# Mutations in a minibinder against an Emiliania huxleyi helicase-associated domain

The surface covered by the binder was mostly one face of a target helix, where glutamates lay beside a small patch of alanines, together with the following loop and the end of a second helix. The target was a helicase-associated domain-containing protein from Emiliania huxleyi, possibly represented here by a single domain.

Target sequence: RWASRQRMLRRTGALSDSMVDELDELGFVWDPLMHAWEQRLEELEAFAAENGHASPPVDYAQSPGLPAWVARQRVLHKRGELLSARREALEQLGFEFDPSSAKWEQ

Starting minibinder, 84 residues: MSPAERRRAMARRVIPLRLLRLRPFIDEESRRIVDETLEALRRGAPDEEIERLLDELAEAAAGNASAHAKVRRYARLFKRVVHQ

The two are predicted to dock like this:
Amino acid sequence: RWASRQRMLRRTGALSDSMVDELDELGFVWDPLMHAWEQRLEELEAFAAENGHASPPVDYAQSPGLPAWVARQRVLHKRGELLSARREALEQLGFEFDPSSAKWEQ
Amino acid sequence: MSPAERRRAMARRVIPLRLLRLRPFIDEESRRIVDETLEALRRGAPDEEIERLLDELAEAAAGNASAHAKVRRYARLFKRVVHQ
Repeated sequence: RWASRQRMLRRTGALSDSMVDELDELGFVWDPLMHAWEQRLEELEAFAAENGHASPPVDYAQSPGLPAWVARQRVLHKRGELLSARREALEQLGFEFDPSSAKWEQ
Repeated sequence: MSPAERRRAMARRVIPLRLLRLRPFIDEESRRIVDETLEALRRGAPDEEIERLLDELAEAAAGNASAHAKVRRYARLFKRVVHQ
């Protein structure tokens, strides 16, 4: 499939910088699973920078799916199913895997 | 710590994470500016220096539309947070 070939070519360094830029401008998703997860991470980072913490409210209109995504990361972590690279990325942000501690401090 | 100080601290924590994720996909000139920005953050440089470095990075990355767009978003976020 053409899209999978372009992703492989980028990973091996066989795509020129201009072709990578052109595909980006056309909206090509280089790693659909990683890109979707990275998009949510960037939404959380923006929330955190704007609000000083990484726990969006359930009615967060700017990114309506973000609170559910956050809750899912906590569930996966509790079950031991959160990929280590993803856990590390959230830890670097100061993400609270157990928000009950934060509630008690209020 | 005030809410504004907490937001500023978080923005200064988020920027290097985003720059490190971007670094493998940009040219040598842009990487030099990323490294310069990371060092400035490490030494506690003023917000104005970080803003200038992010603007310089966006300009250096202008030939890479994806990187340019991302850096412009990072710069706008940083400016919005530290000026409010």

The starting binder met this surface with helices 1 and 4. All structures and binding changes were computed predictions, not laboratory measurements. Each step mutated the baseline, meaning the best design so far, and was compared with it. Mutations always refer to the binder.

Step 1. R6Q replaced a helix 1 arginine that rested against target G52. The predicted result was that binding deteriorated, and the baseline was kept. The variant could not be placed reliably on the target. Glutamine is shorter and uncharged, so the reach or charge of arginine may have mattered beside this loop.

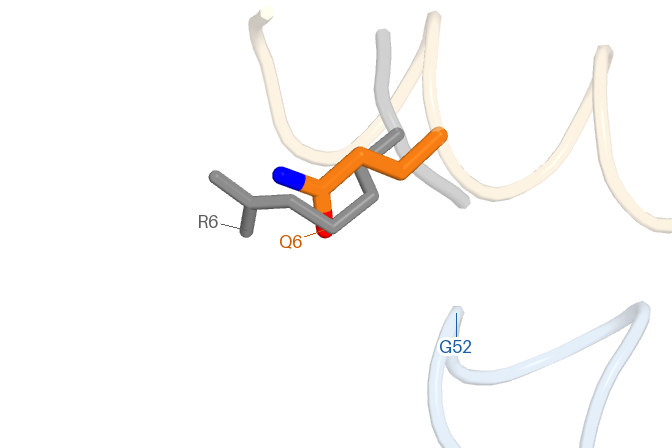
R6Q near target G52, with the old side chain in gray, the new one in orange and the target in blue. Only one of the repeated predictions is pictured each time, with dashes for its possible hydrogen bonds; the text goes by what most predictions agree on, which may be fewer bonds.

Step 2. N64Q+K70R changed a loop asparagine with no steady target contact and a helix 4 lysine that grazed target E42. The likely effect was stronger predicted binding, and the pair entered the baseline. Q64 remained out of contact, whereas R70 lay against target M34 and formed a salt bridge with target E42. The longer arginine plausibly reached the carboxylate more easily, although neither mutation was tested alone.

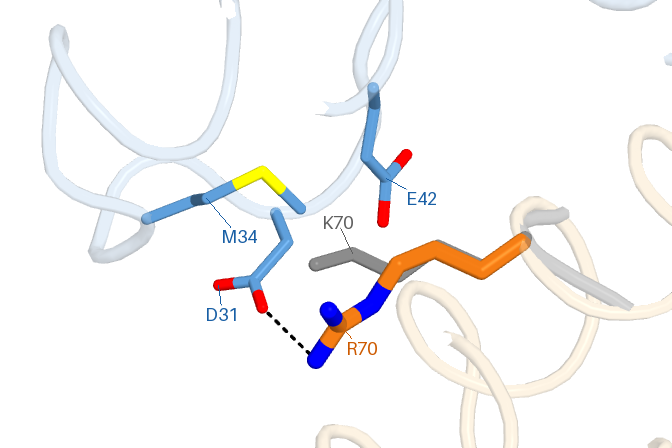
K70R with target D31, M34 and E42.

Step 3. R21N+R70T replaced two arginines: R21 in helix 1, salt-bridged to target E45, and R70, which contacted target M34 and E42. The pair appeared to impair modelled binding and was dropped. The binder adopted a different pose, in which N21 only brushed target V29 and T70 had no lasting contact. Short, neutral side chains cannot form salt bridges, which probably loosened the hold on the glutamates.

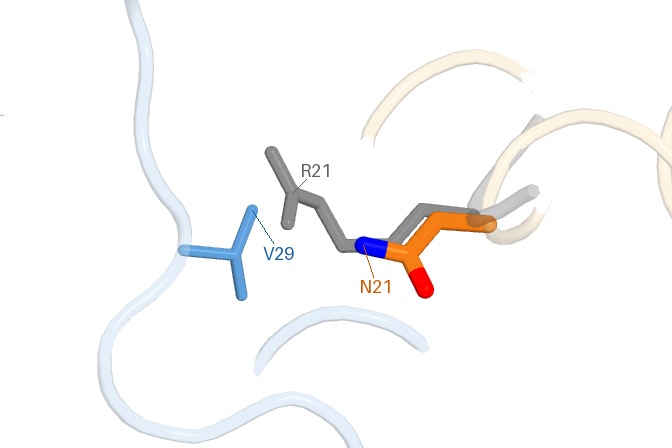
R21N with target V29.

Step 4. F25R+T37I altered a loop residue and a helix 2 residue, neither in steady contact with the target. With these mutations, the complex was predicted to form more readily, and both were carried forward. R25 made light contact with target E38, while I37 stayed off the interface. An extra positive charge near the acidic helix may have helped, but a contribution from I37 could not be excluded.

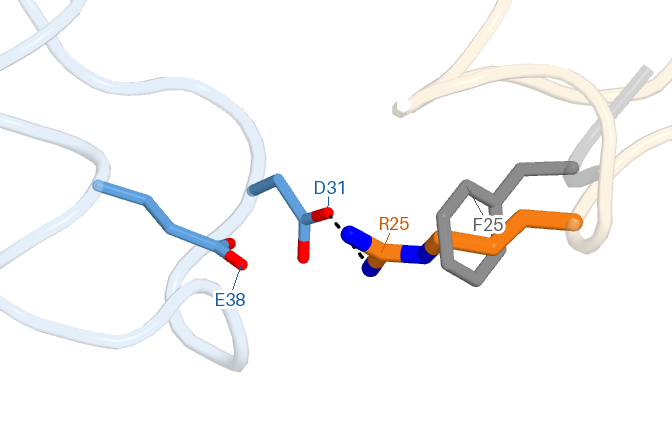
F25R with target D31 and E38.

Step 5. R13I replaced the helix 1 arginine that hydrogen-bonded to the backbone of target Q92. In the model, it left the binder far worse at binding and was discarded. No dependable pose emerged. The isoleucine side chain cannot donate a hydrogen bond, so the mutation probably removed an anchor at the end of the target's second contacted helix.

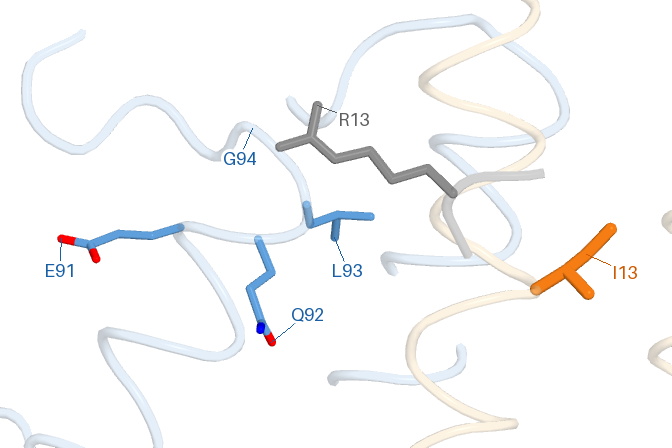
R13I with target E91, Q92, L93 and G94.

Step 6. A69Y enlarged a helix 4 alanine that made no consistent target contact. The computed estimate was that binding stayed about the same, and the baseline retained A69. The tyrosine also found no partner, suggesting that this position had room for a ring but nothing to gain from one.

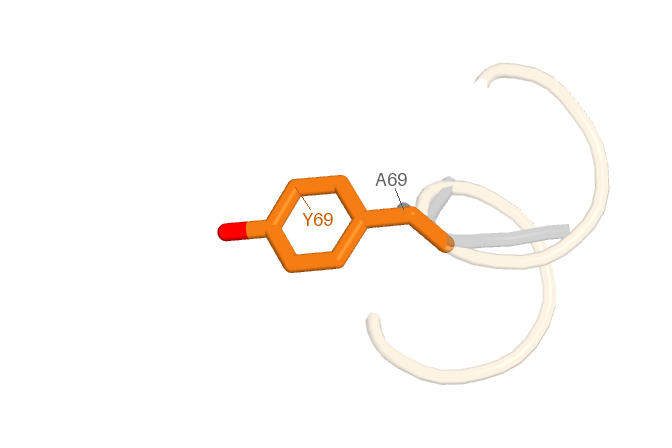
A69Y, with no target residue near enough to be drawn.

Step 7. R13M+R21K changed the arginine bonded to the target Q92 backbone and the arginine that, in this baseline, lay against target L41 and paired with target E45. The predicted result was a sharp deterioration in binding, so neither was kept. The binder's placement became uncertain. Methionine, like isoleucine, lacks a side-chain hydrogen-bond donor, which could explain the loss without showing whether lysine was tolerated at position 21.

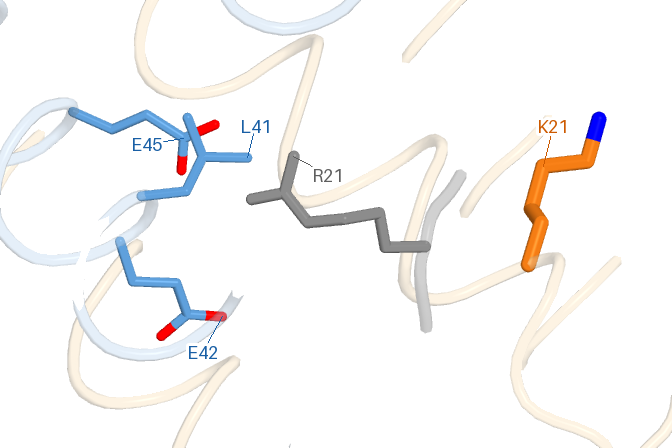
R21K with target L41, E42 and E45.

Step 8. R21K+R25V combined the same lysine, at the position contacting target L41 and E45, with replacement of the arginine that brushed target E38. The expected effect was much weaker binding, and the baseline stood. No reliable complex was obtained. Lysine keeps the charge but offers fewer hydrogen bonds than arginine, and valine removes the charge entirely; either change could have weakened pairing with the glutamates.

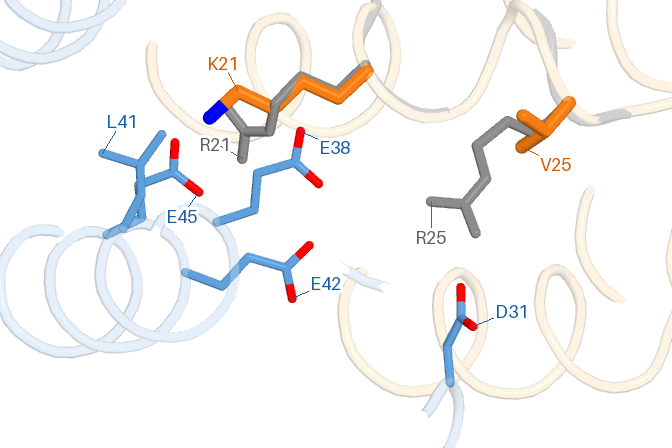
R21K+R25V with target D31, E38, L41, E42 and E45.

Step 9. R6Y+R70F put aromatic rings in place of R6, now only lightly touching target G52, and R70, salt-bridged to target E42. The pair appeared to impair predicted binding severely and was rejected. The model gave no trustworthy pose. Losing two positive charges against an acidic surface was a plausible cause, consistent with steps 1 and 3.

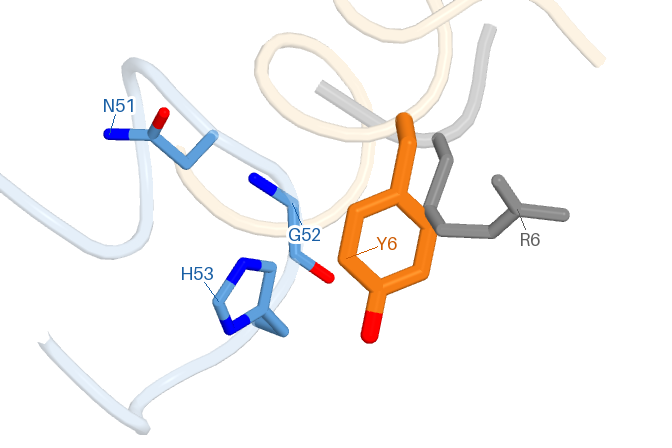
R6Y with target N51, G52 and H53.

Step 10. R25W+R76F replaced the loop arginine that grazed target E38 and a helix 4 arginine with no steady contact. After these mutations, the modelled complex formed less readily, and the baseline was unchanged. Neither ring engaged the target consistently. The loss may have reflected the missing contact with target E38 or weaker long-range attraction to the acidic face.

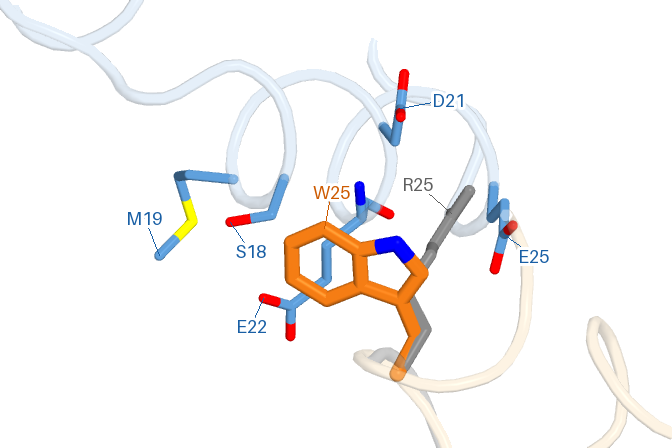
R25W with target S18, M19, D21, E22 and E25.

Step 11. L17W+R73W changed a helix 1 leucine resting on target Q92 and a helix 4 arginine salt-bridged to target E42. In the model, the pair left the binder much worse at binding and was set aside. Its contacts could not be assigned with confidence. Tryptophan may have been too bulky at position 17, and it could not maintain the salt bridge at position 73; the two effects were not separated.

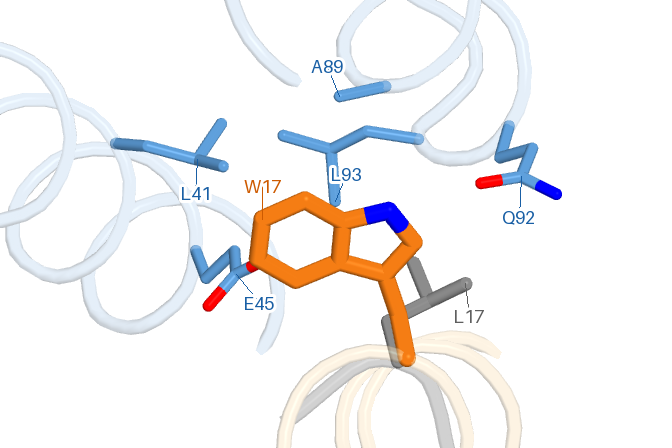
L17W with target L41, E45, Q92 and L93.

Step 12. R25Y altered only the loop arginine in light contact with target E38. The computed estimate was that it weakened binding, so R25 stayed. The tyrosine settled against target L33, but this packing evidently did not compensate. This single mutation supported the inference from steps 4, 8 and 10 that position 25 was better served by a positive charge than by an aromatic or nonpolar group.

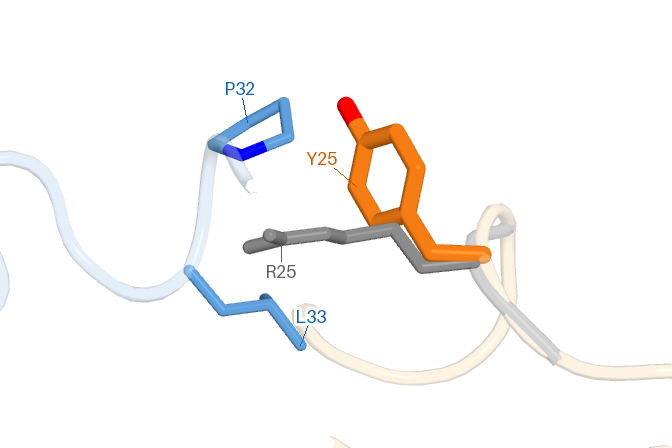
R25Y with target P32 and L33.

Step 13. M10K+L17E introduced charges at two helix 1 positions, where M10 covered target A48 and A49 and L17 met target Q92. The predicted result was that binding deteriorated greatly, and the pair was dropped. No well-defined pose remained. The alanines offer no partner for a lysine charge, and a glutamate could be repelled by the acidic surface, so either mutation might have been responsible.

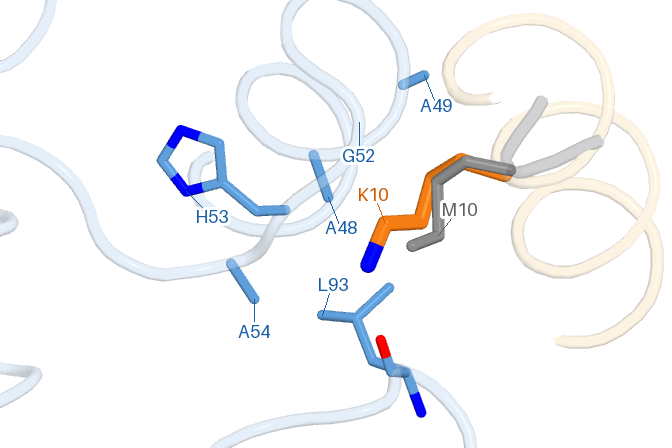
M10K with target A48, A49, G52 and L93.

Step 14. V14A shortened the helix 1 valine that sat against target E45. The likely effect was far weaker predicted binding, and valine was retained. The variant had no reliable placement. Because alanine generally suits helices, lost packing was a more plausible cause than a disrupted helix 1.

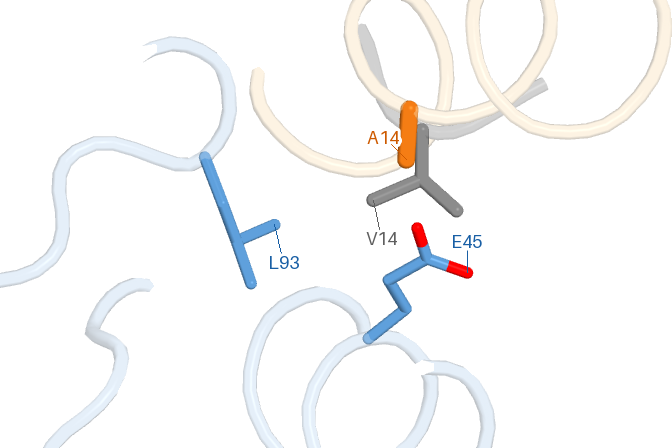
V14A with target E45 and L93.

Step 15. R7F replaced the helix 1 arginine lying along target E50 and N51. It appeared to impair modelled binding greatly and was not adopted. The bound arrangement was uncertain. A rigid, nonpolar ring was probably a poor match for these polar residues, which arginine could meet with a flexible chain and a charge opposite to the glutamate's.

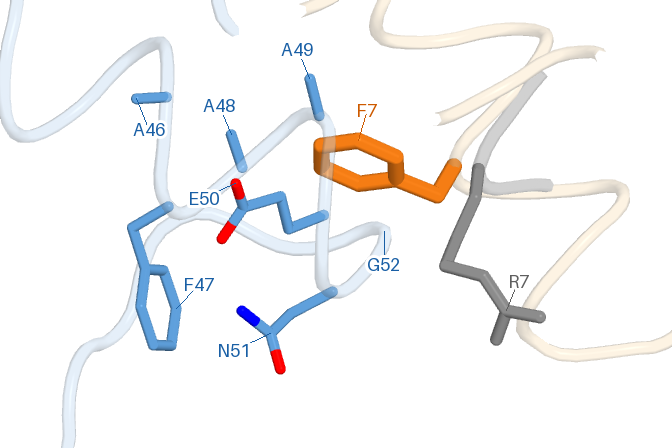
R7F with target A49, E50, N51 and G52.

Step 16. V14F+R80E changed the valine against target E45 and the helix 4 arginine salt-bridged to target E50. With this pair, the complex was predicted to form far less readily, and the baseline was kept. No credible pose was found. Phenylalanine may have crowded a closely fitted site, while the reversed charge at position 80 would be expected to repel target E50.

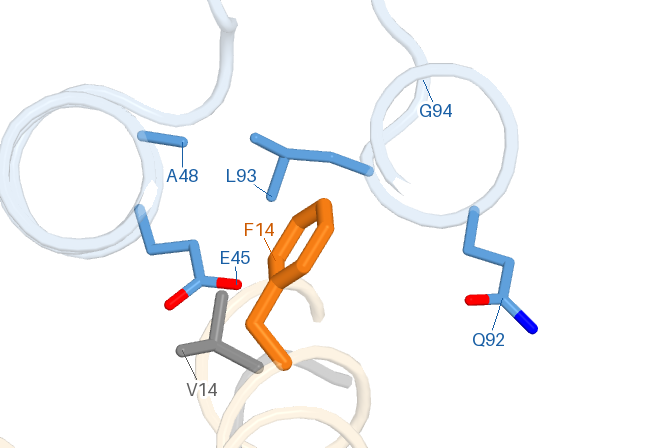
V14F with target E45, A48, Q92 and L93.

Step 17. R18F replaced a helix 1 arginine that hydrogen-bonded to the target E42 backbone and both leaned on and formed a salt bridge with target E45. In the model, it left the binder better at binding and joined the baseline. F18 itself only skimmed target E42 and E45, but other contacts rearranged: binder R21 gained a salt bridge with target E42, and binder Y74 moved its hydrogen bond from target E42 to E45. Removing one of several arginines around these glutamates may have let the remaining side chains pair more favorably.

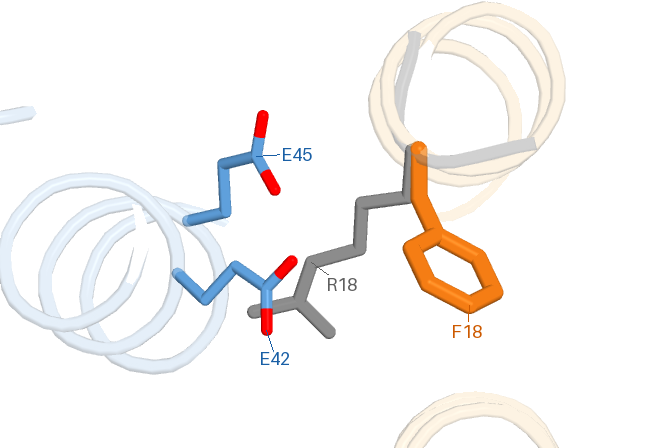
R18F with target E42 and E45.

Step 18. L17Y exchanged the leucine resting on target Q92 for tyrosine. The computed estimate was that it weakened binding greatly, so leucine remained. The new contacts were too uncertain to interpret. Together with the tryptophan and glutamate variants, which carried second mutations, the result suggested a preference for a nonpolar side chain of moderate size.

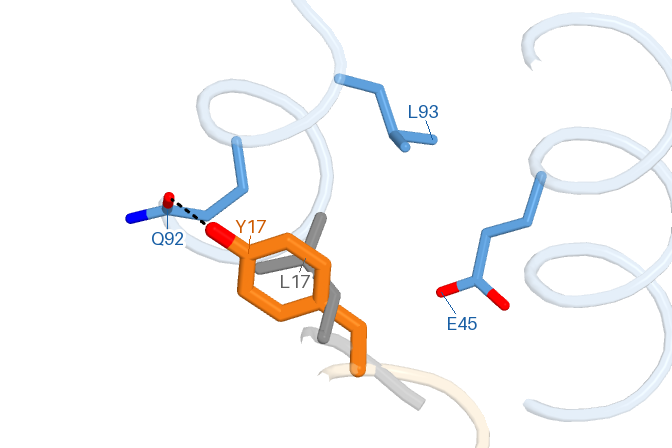
L17Y with target E45, Q92 and L93.

Step 19. R8K+Q64N made a conservative change in helix 1 and restored the original loop asparagine, at positions without steady target contacts. The predicted result was that binding held roughly steady, and the baseline was left as it was. Neither new residue engaged the target. The apparent indifference at position 64 pointed to K70R as the likelier source of the gain in step 2.

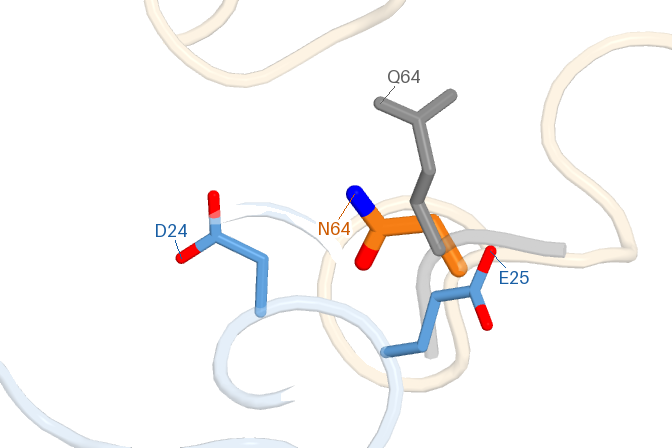
Q64N with target D24 and E25.

The best design was the baseline set in step 17, carrying R18F+F25R+T37I+N64Q+K70R. It was predicted to bind far better than the starting design, and its interface was modelled with confidence.

Final sequence: MSPAERRRAMARRVIPLFLLRLRPRIDEESRRIVDEILEALRRGAPDEEIERLLDELAEAAAGQASAHARVRRYARLFKRVVHQ

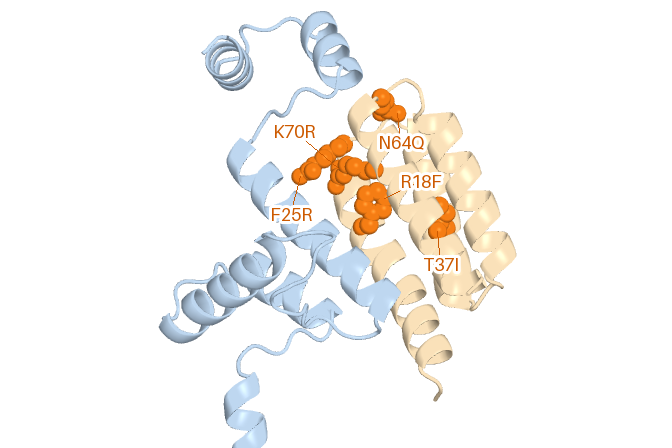
The whole final complex, with the target in pale blue, the binder in pale orange and side chains that differ from the start as orange spheres.

Overall, the predictions favored arginines facing the target's row of glutamates. In the final model, binder R25 paired with target E38, R21 with target E42 and E45, R70 and R73 with target E42, and R80 with target E50, while binder Y74 hydrogen-bonded to target E45. Arginine was also preferred at binder position 13, for the target Q92 backbone, at position 7, along target E50 and N51, and at the more peripheral position 6. Position 18 was the exception, where phenylalanine did better than a salt-bridged arginine.

Between these charges, the predictions favored nonpolar side chains of moderate size: binder M10 on target A48 and A49, V14 against target E45, and L17 on target Q92. Binder L77 and V81 covered the area around target A49 and E50, although they, like Y74, were never varied. The changes to avoid were shrinking V14, placing a ring at position 17, and replacing R6, R7, R13 or R25 with neutral residues. On the less direct evidence of paired mutations, the predictions also disfavored charges at positions 10 and 17, extra bulk at 14, and giving up R21, R70, R73 or R80.